# Substitutions in an antibody Fv against an antirestriction protein

The target is an antirestriction protein from Alphaproteobacteria.

Target sequence: MTLPPKIEANLVPEDQRLSVLPHFFGFAQMLRAEALTFGYMAKLSIDYTGGYWHYYKLDNGGFYMAPAIDTPMRVEWIGNGYQGTMSSDAAGIVATLFAINQLADELRTDAMVELYHALLDFGTEHAEQAAILSAID

Starting Fv, numbered sequentially along each chain: VH: EVQLVQSGAEVKKPGSSVKVSCKASGGTFRNSFISWVRQAPGQGLEWMGAIFPYYGKINYAQKFQGRVTITADESTSTAYMELSSLRSEDTAVYYCAREDADEDTKTYWGQGTLVTVSS VL: NFMLTQPHSVSESPGKTVTISCTRSSGSLDNVTFQWYQQRPGSAPTTVIYEDDKRPSGVPDRFSGSIDSSSNSASLTISGLKTEDEADYYCQSTDHVLFKAVFGGGTKLTVL

Backbone model:
Amino acid sequence: MTLPPKIEANLVPEDQRLSVLPHFFGFAQMLRAEALTFGYMAKLSIDYTGGYWHYYKLDNGGFYMAPAIDTPMRVEWIGNGYQGTMSSDAAGIVATLFAINQLADELRTDAMVELYHALLDFGTEHAEQAAILSAID
Amino acid sequence: EVQLVQSGAEVKKPGSSVKVSCKASGGTFRNSFISWVRQAPGQGLEWMGAIFPYYGKINYAQKFQGRVTITADESTSTAYMELSSLRSEDTAVYYCAREDADEDTKTYWGQGTLVTVSS
Amino acid sequence: NFMLTQPHSVSESPGKTVTISCTRSSGSLDNVTFQWYQQRPGSAPTTVIYEDDKRPSGVPDRFSGSIDSSSNSASLTISGLKTEDEADYYCQSTDHVLFKAVFGGGTKLTVL
Repeated sequence: MTLPPKIEANLVPEDQRLSVLPHFFGFAQMLRAEALTFGYMAKLSIDYTGGYWHYYKLDNGGFYMAPAIDTPMRVEWIGNGYQGTMSSDAAGIVATLFAINQLADELRTDAMVELYHALLDFGTEHAEQAAILSAID
Repeated sequence: EVQLVQSGAEVKKPGSSVKVSCKASGGTFRNSFISWVRQAPGQGLEWMGAIFPYYGKINYAQKFQGRVTITADESTSTAYMELSSLRSEDTAVYYCAREDADEDTKTYWGQGTLVTVSS
Repeated sequence: NFMLTQPHSVSESPGKTVTISCTRSSGSLDNVTFQWYQQRPGSAPTTVIYEDDKRPSGVPDRFSGSIDSSSNSASLTISGLKTEDEADYYCQSTDHVLFKAVFGGGTKLTVL
């Protein structure tokens, strides 16, 4: 039995960062998408204190962003009772999934739904999939 | 409720500079893509350049590269356009135009500033 | 890098429909939105269409915008023409990745 090709995450280089949010979210939503992601991260983790974020493009057309933090992050979500520890990369995926889900609910567009599912597919292949999937359940 | 109020008309001599202001109200200033557009008598609209304060990004039309300077002061919600080495063909109405990176992306126009360049 | 081409003038009778084209010379329409402005002599431009096909509050629904990706163009359509629609019309595109804008040359609409 062969599995589907692995989805690769590609770090967005510094000279391309300004194009990423308008590409995935459009001008009307690009700043809100970022603000929602930061807001969800702050709600999800007491260990988040701001700082620099990496942006990632996924081979399947998805996107996520994650704090550039080298230490594990405690994550808890009052909505589903999740409590756990994960890398900043995994926590970024979780925060981005929450942000895109909110935008999909607000906008009711196919584009946001597709963006959510593209990132979710990546999350299911991630080394920390159990934590990611439990946090967003 | 978004408004753009520009500074008053100016008469300038050739070779001098002019600095036009555009005070924005409503919305969040740093989320605004603010363009400067001019219109010479009987002519069309001509984009000169823009600033997006959120990213600190400034772009100029190639025609104006080296003569135009666009800046913004977030503390006063004011954008500025300075055009140097003025010629008589720079006589025009200068507009600021604003698009916000939020749910209301409609372009809002300032009232225009007449700059007359004459000897 | 690219140009927006509009017809120099168009005319049509009251009650009829006119379409003003705006063709982009090259490039993808990805991350680009089109705006349409109406300008009467002595006045600042006003927005009649933004984000390709959206109409500001107060603009009659007889004004509509559309995109044709296959021809790399935008169109402004005005139905039920009225004499007060006589004005100059400009298309304008904003590239939200490059943070640049371009104006078309303008179209003079005459309602006869």

Every structure and binding effect here is computed, not measured.

## Trial 1: VH E99R

Q: VH E99 in CDR-H3 rests against target F27. What does reversing its charge do?

A: Predicted affinity falls sharply. No reliable binding mode emerges, so contacts cannot explain the loss. The longer arginine may fit poorly among these neighbors.

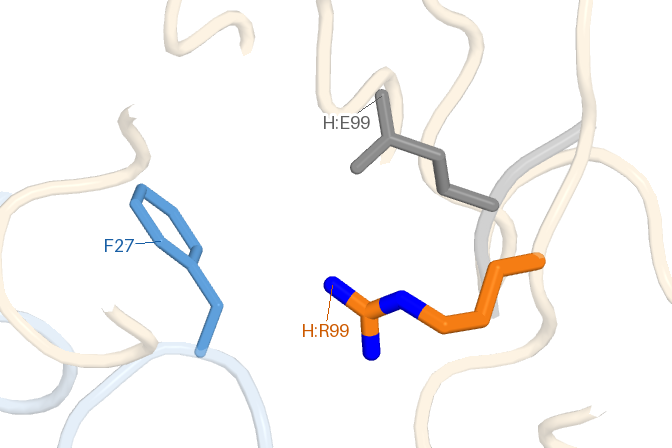
VH E99R beside target F27, with the old side chain gray, the new one orange and the target blue. These views use one predicted model apiece and draw its polar contacts as dashes; the text goes by what most predictions agree on, which may be fewer bonds.

## Trial 2: VH Y55R, E99L and D100Y

Q: VH Y55 in CDR-H2 contacts target L18, while VH E99 meets target F27 and VH D100 grazes it. How do arginine, leucine and tyrosine fare in their places?

A: The variant ranks far lower, and its placement is uncertain. Trading a ring for a charge beside a leucine may be costly, but no substitution is isolated.

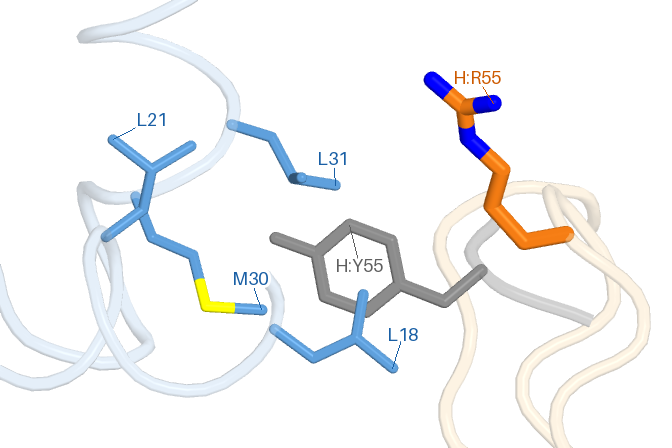
VH Y55R, overlaid on the earlier pose, with target L18, L21, M30 and L31.

## Trial 3: VL E51W

Q: VL E51 in CDR-L2 only brushes target A28. What happens with a large aromatic here?

A: Tryptophan is predicted to destabilize the complex greatly. There is no dependable pose to inspect, though this edge may lack room for an indole.

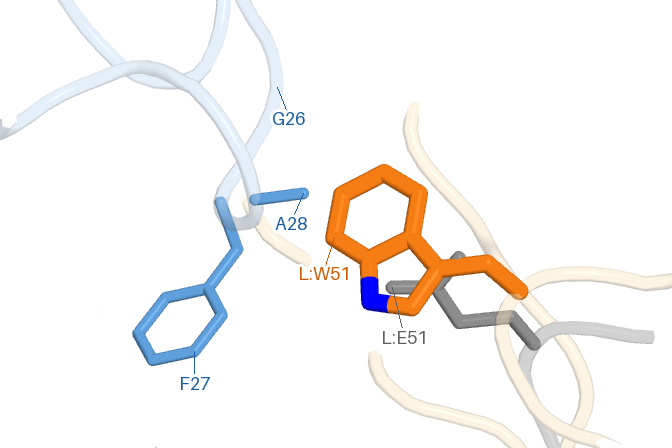
VL E51W with target G26, F27 and A28.

## Trial 4: VH F52Y and A101K, VL V97I

Q: VH F52 touches target M30, VH A101 touches target F27 and L31, and VL V97 touches target S19 and P22. What if all three grow?

A: Predicted affinity decreases, and the new contacts are unresolved. One suspect is lysine, which brings length and charge to a nonpolar spot.

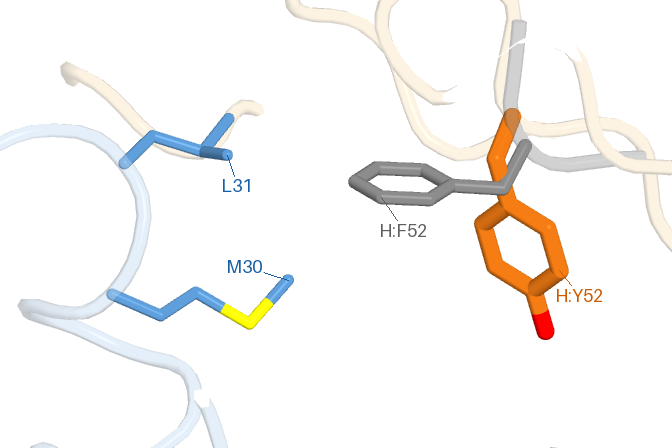
VH F52Y, overlaid on the earlier pose, with target M30 and L31.

## Trial 5: VH T105F

Q: VH T105 in CDR-H3 lies against target F27 and A28. How does phenylalanine compare?

A: It is computed to be strongly unfavorable, so the starting design remains the incumbent. The modelled complex is unreliable, but a ring plausibly crowds the space threonine fills.

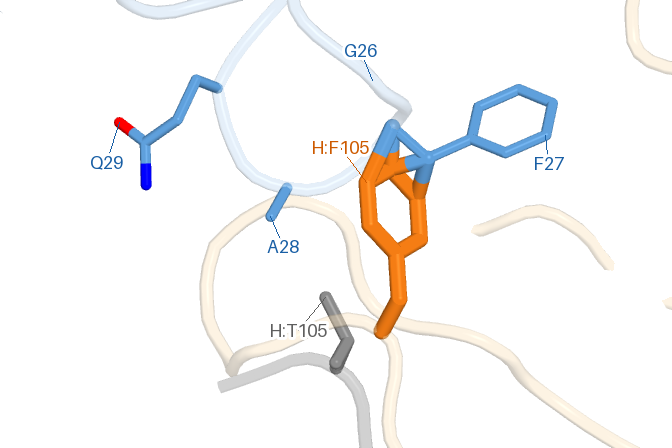
VH T105F with target G26, F27, A28 and Q29.

## Trial 6: VL N31D

Q: VL N31 in CDR-L1 skims P22 and H23 on a target helix. What follows when its amide becomes a carboxylate?

A: Predicted affinity rises, and this becomes the incumbent. VL D31 hydrogen-bonds to target H23, and VH Y55 gains contact with target M30. Aspartate probably offers histidine a better acceptor without adding bulk.

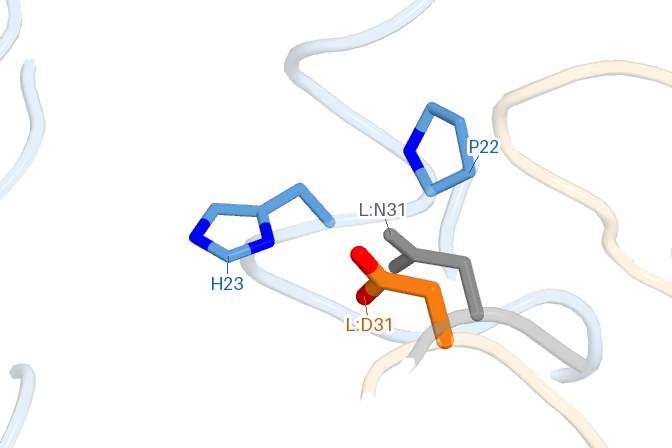
VL N31D with target P22 and H23.

## Trial 7: VL F99I

Q: VL F99 in CDR-L3 has only glancing contact with target L18. Does a change to isoleucine matter?

A: Predicted affinity falls steeply. Isoleucine makes no lasting target contact, and VL V97 loses its packing against target H23. The ring may help hold the loop in shape.

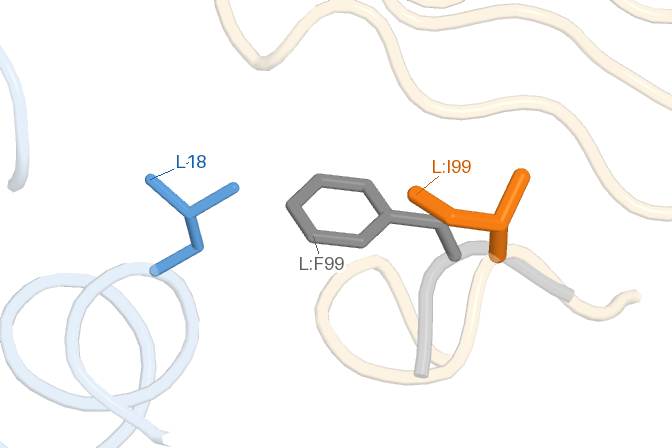
VL F99I with target L18.

## Trial 8: VH D102S and K106R

Q: In CDR-H3, VH D102 just reaches target A28, and VH K106 has no consistent target contact. What do serine and arginine do here?

A: The pair ranks higher and is carried forward. VH S102 lightly touches target F27 and A28, while VH R106 stays off the target. These contacts do not explain the gain.

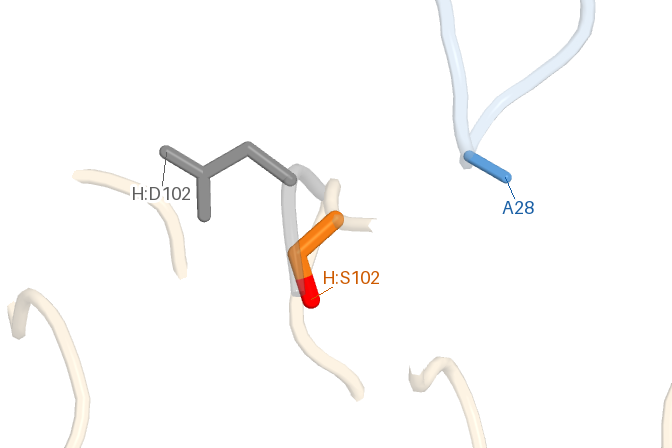
VH D102S with target A28.

## Trial 9: VH Y54R, VL F34Y and H96S

Q: VH Y54 leans on target L31 and hydrogen-bonds to target E34. VL H96 contacts target F27, and VL F34 has no regular target partner. What comes of replacing all three?

A: The set is computed to be highly unfavorable, with no trustworthy pose. Arginine could in principle pair with target E34, but removing two contacting rings may cost more.

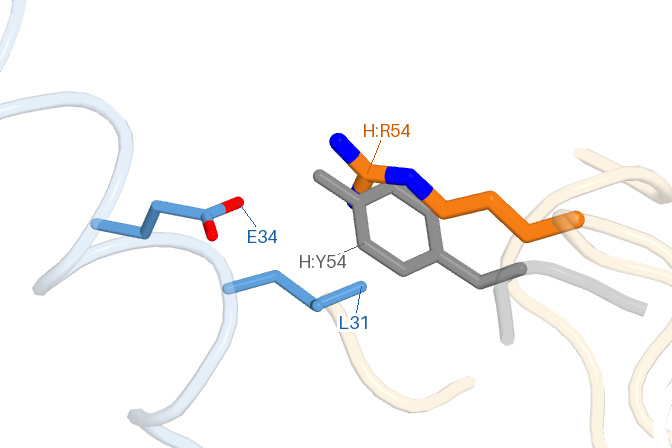
VH Y54R, overlaid on the earlier pose, with target L31 and E34.

## Trial 10: VH T105V, VL D31N and H96Y

Q: VH T105 meets target F27 and A28, VL D31 bonds to target H23, and VL H96 flanks target F27. How do valine, the original asparagine and tyrosine fare?

A: Predicted affinity decreases greatly, and the geometry is uncertain. Undoing the favorable aspartate probably contributes, though the effects cannot be separated.

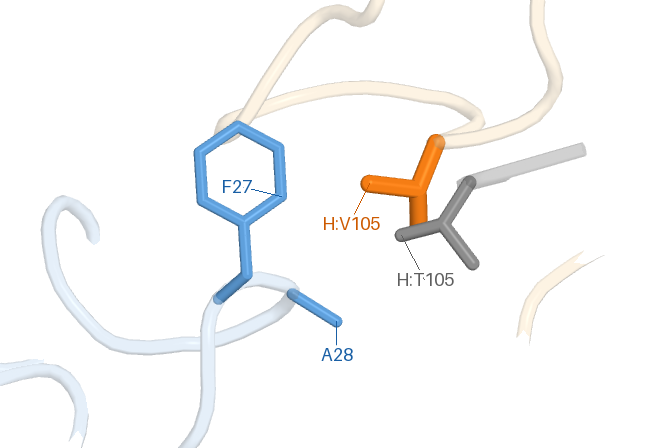
VH T105V with target F27 and A28.

## Trial 11: VH N31T, F52Y and E103D

Q: VH N31 contacts target L31, VH F52 now contacts target F27 and M30, and VH E103 grazes target A28 and Q29. What do three conservative substitutions add up to?

A: They rank far lower than the incumbent and yield no clear binding mode. Both variants containing VH F52Y lose, hinting that a hydroxyl suits this nonpolar patch poorly, but neither tests it alone.

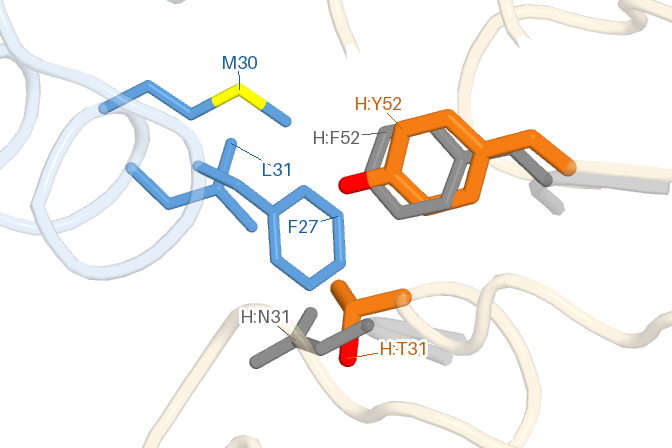
VH F52Y and N31T with target F27, M30 and L31.

## Trial 12: VH E99I, VL H96Y and A101G

Q: VH E99 and VL H96 both border target F27, while VL A101 makes no persistent target contact. What if the first two become more hydrophobic and the third becomes glycine?

A: The combination is predicted to destabilize the complex. VH I99 and VL Y96 still reach target F27, but VH T105 loses it, suggesting disturbed packing around that ring.

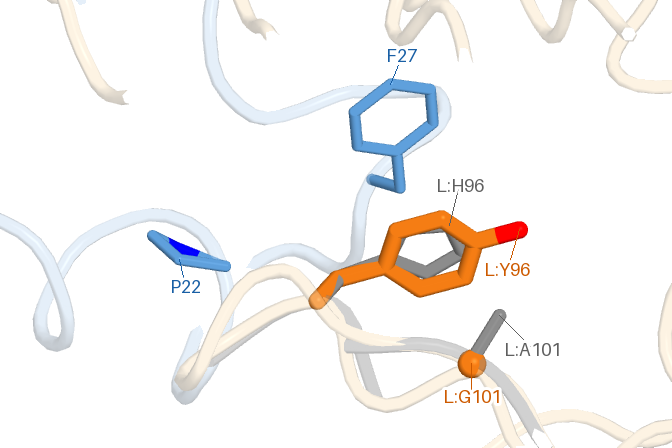
VL H96Y and A101G with target P22 and F27.

## Trial 13: VH E99R, VL T94F and A101S

Q: VH E99 contacts target F27, whereas VL T94 and A101 in CDR-L3 have no stable hold on the target. What happens with arginine, phenylalanine and serine together?

A: Predicted affinity increases, and all three join the incumbent. VH R99 and VL F94 pack against target F27, and VL F99 gains target F27 and M30. Meanwhile VL H96 loses target F27, and VH E103 comes near the like-charged target E106.

VH E99R alone ranks far lower in trial 1, so context appears to matter. The added ring may reorganize the pocket so that arginine fits, although no single substitution can take the credit.

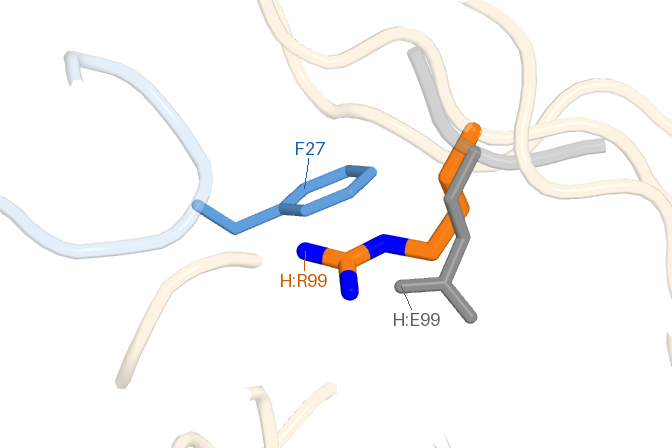
VH E99R with target F27.

## Trial 14: VH F33L and K57S, VL L98K

Q: VH F33 in CDR-H1 sits against target F27. Neither VH K57 nor VL L98 holds a target contact in the incumbent. What do leucine, serine and lysine bring?

A: They are predicted to stabilize the complex and are kept. VH L33 still meets target F27, so an aliphatic side chain seems sufficient, and the other two remain unengaged. The contacts leave the improvement unexplained.

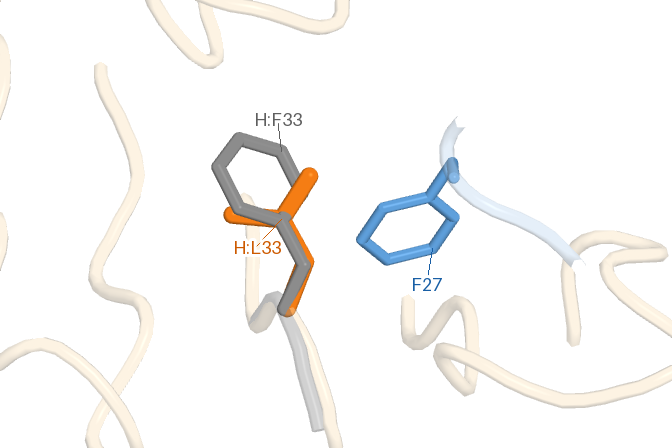
VH F33L with target F27.

## The resulting design

The best design comes from trial 14 and ranks far higher than the start, with a confidently predicted interface. It carries VH F33L, K57S, E99R, D102S and K106R, and VL N31D, T94F, L98K and A101S.

Its sequence: VH: EVQLVQSGAEVKKPGSSVKVSCKASGGTFRNSLISWVRQAPGQGLEWMGAIFPYYGSINYAQKFQGRVTITADESTSTAYMELSSLRSEDTAVYYCARRDASEDTRTYWGQGTLVTVSS VL: NFMLTQPHSVSESPGKTVTISCTRSSGSLDDVTFQWYQQRPGSAPTTVIYEDDKRPSGVPDRFSGSIDSSSNSASLTISGLKTEDEADYYCQSFDHVKFKSVFGGGTKLTVL

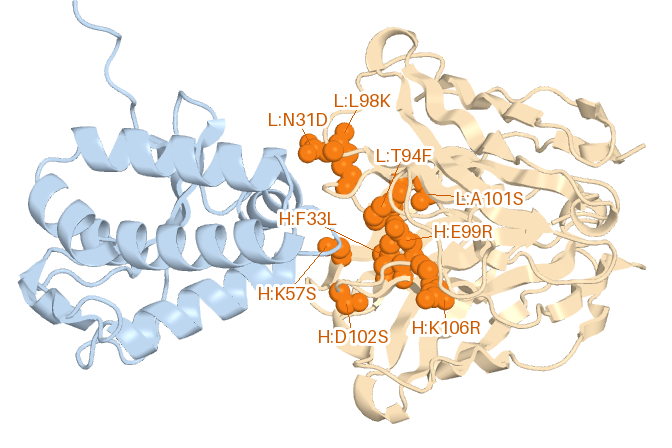
The whole complex, with the target pale blue, the binder pale orange and side chains that differ from the start as orange spheres.

## What this target wants

The predictions favor enclosing target F27, a loop residue, with mostly nonpolar surfaces: rings at VH F52, VL F94 and VL F99, leucine at VH L33, and small side chains at VH A101 and T105. VH R99 joins them, but is favored only in a design that also carries the CDR-L3 substitutions.

On the neighboring helices, they favor tyrosines: VH Y54 against target L31 with a hydrogen bond to target E34, and VH Y55 across target L18, P22 and M30. Target H23 is best served by a carboxylate at VL D31, the only gain isolated to one substitution. Nearby, VL V97 adds packing and VL H96 hydrogen-bonds to the backbone of target P22.

The predictions disfavor bulky rings in place of VH T105 or VL E51, isoleucine in place of VL F99, and VH E99R alone in the starting design. Less certainly, since they come only in combinations, they argue against VH F52Y and against positive charges replacing VH Y54, Y55 or A101.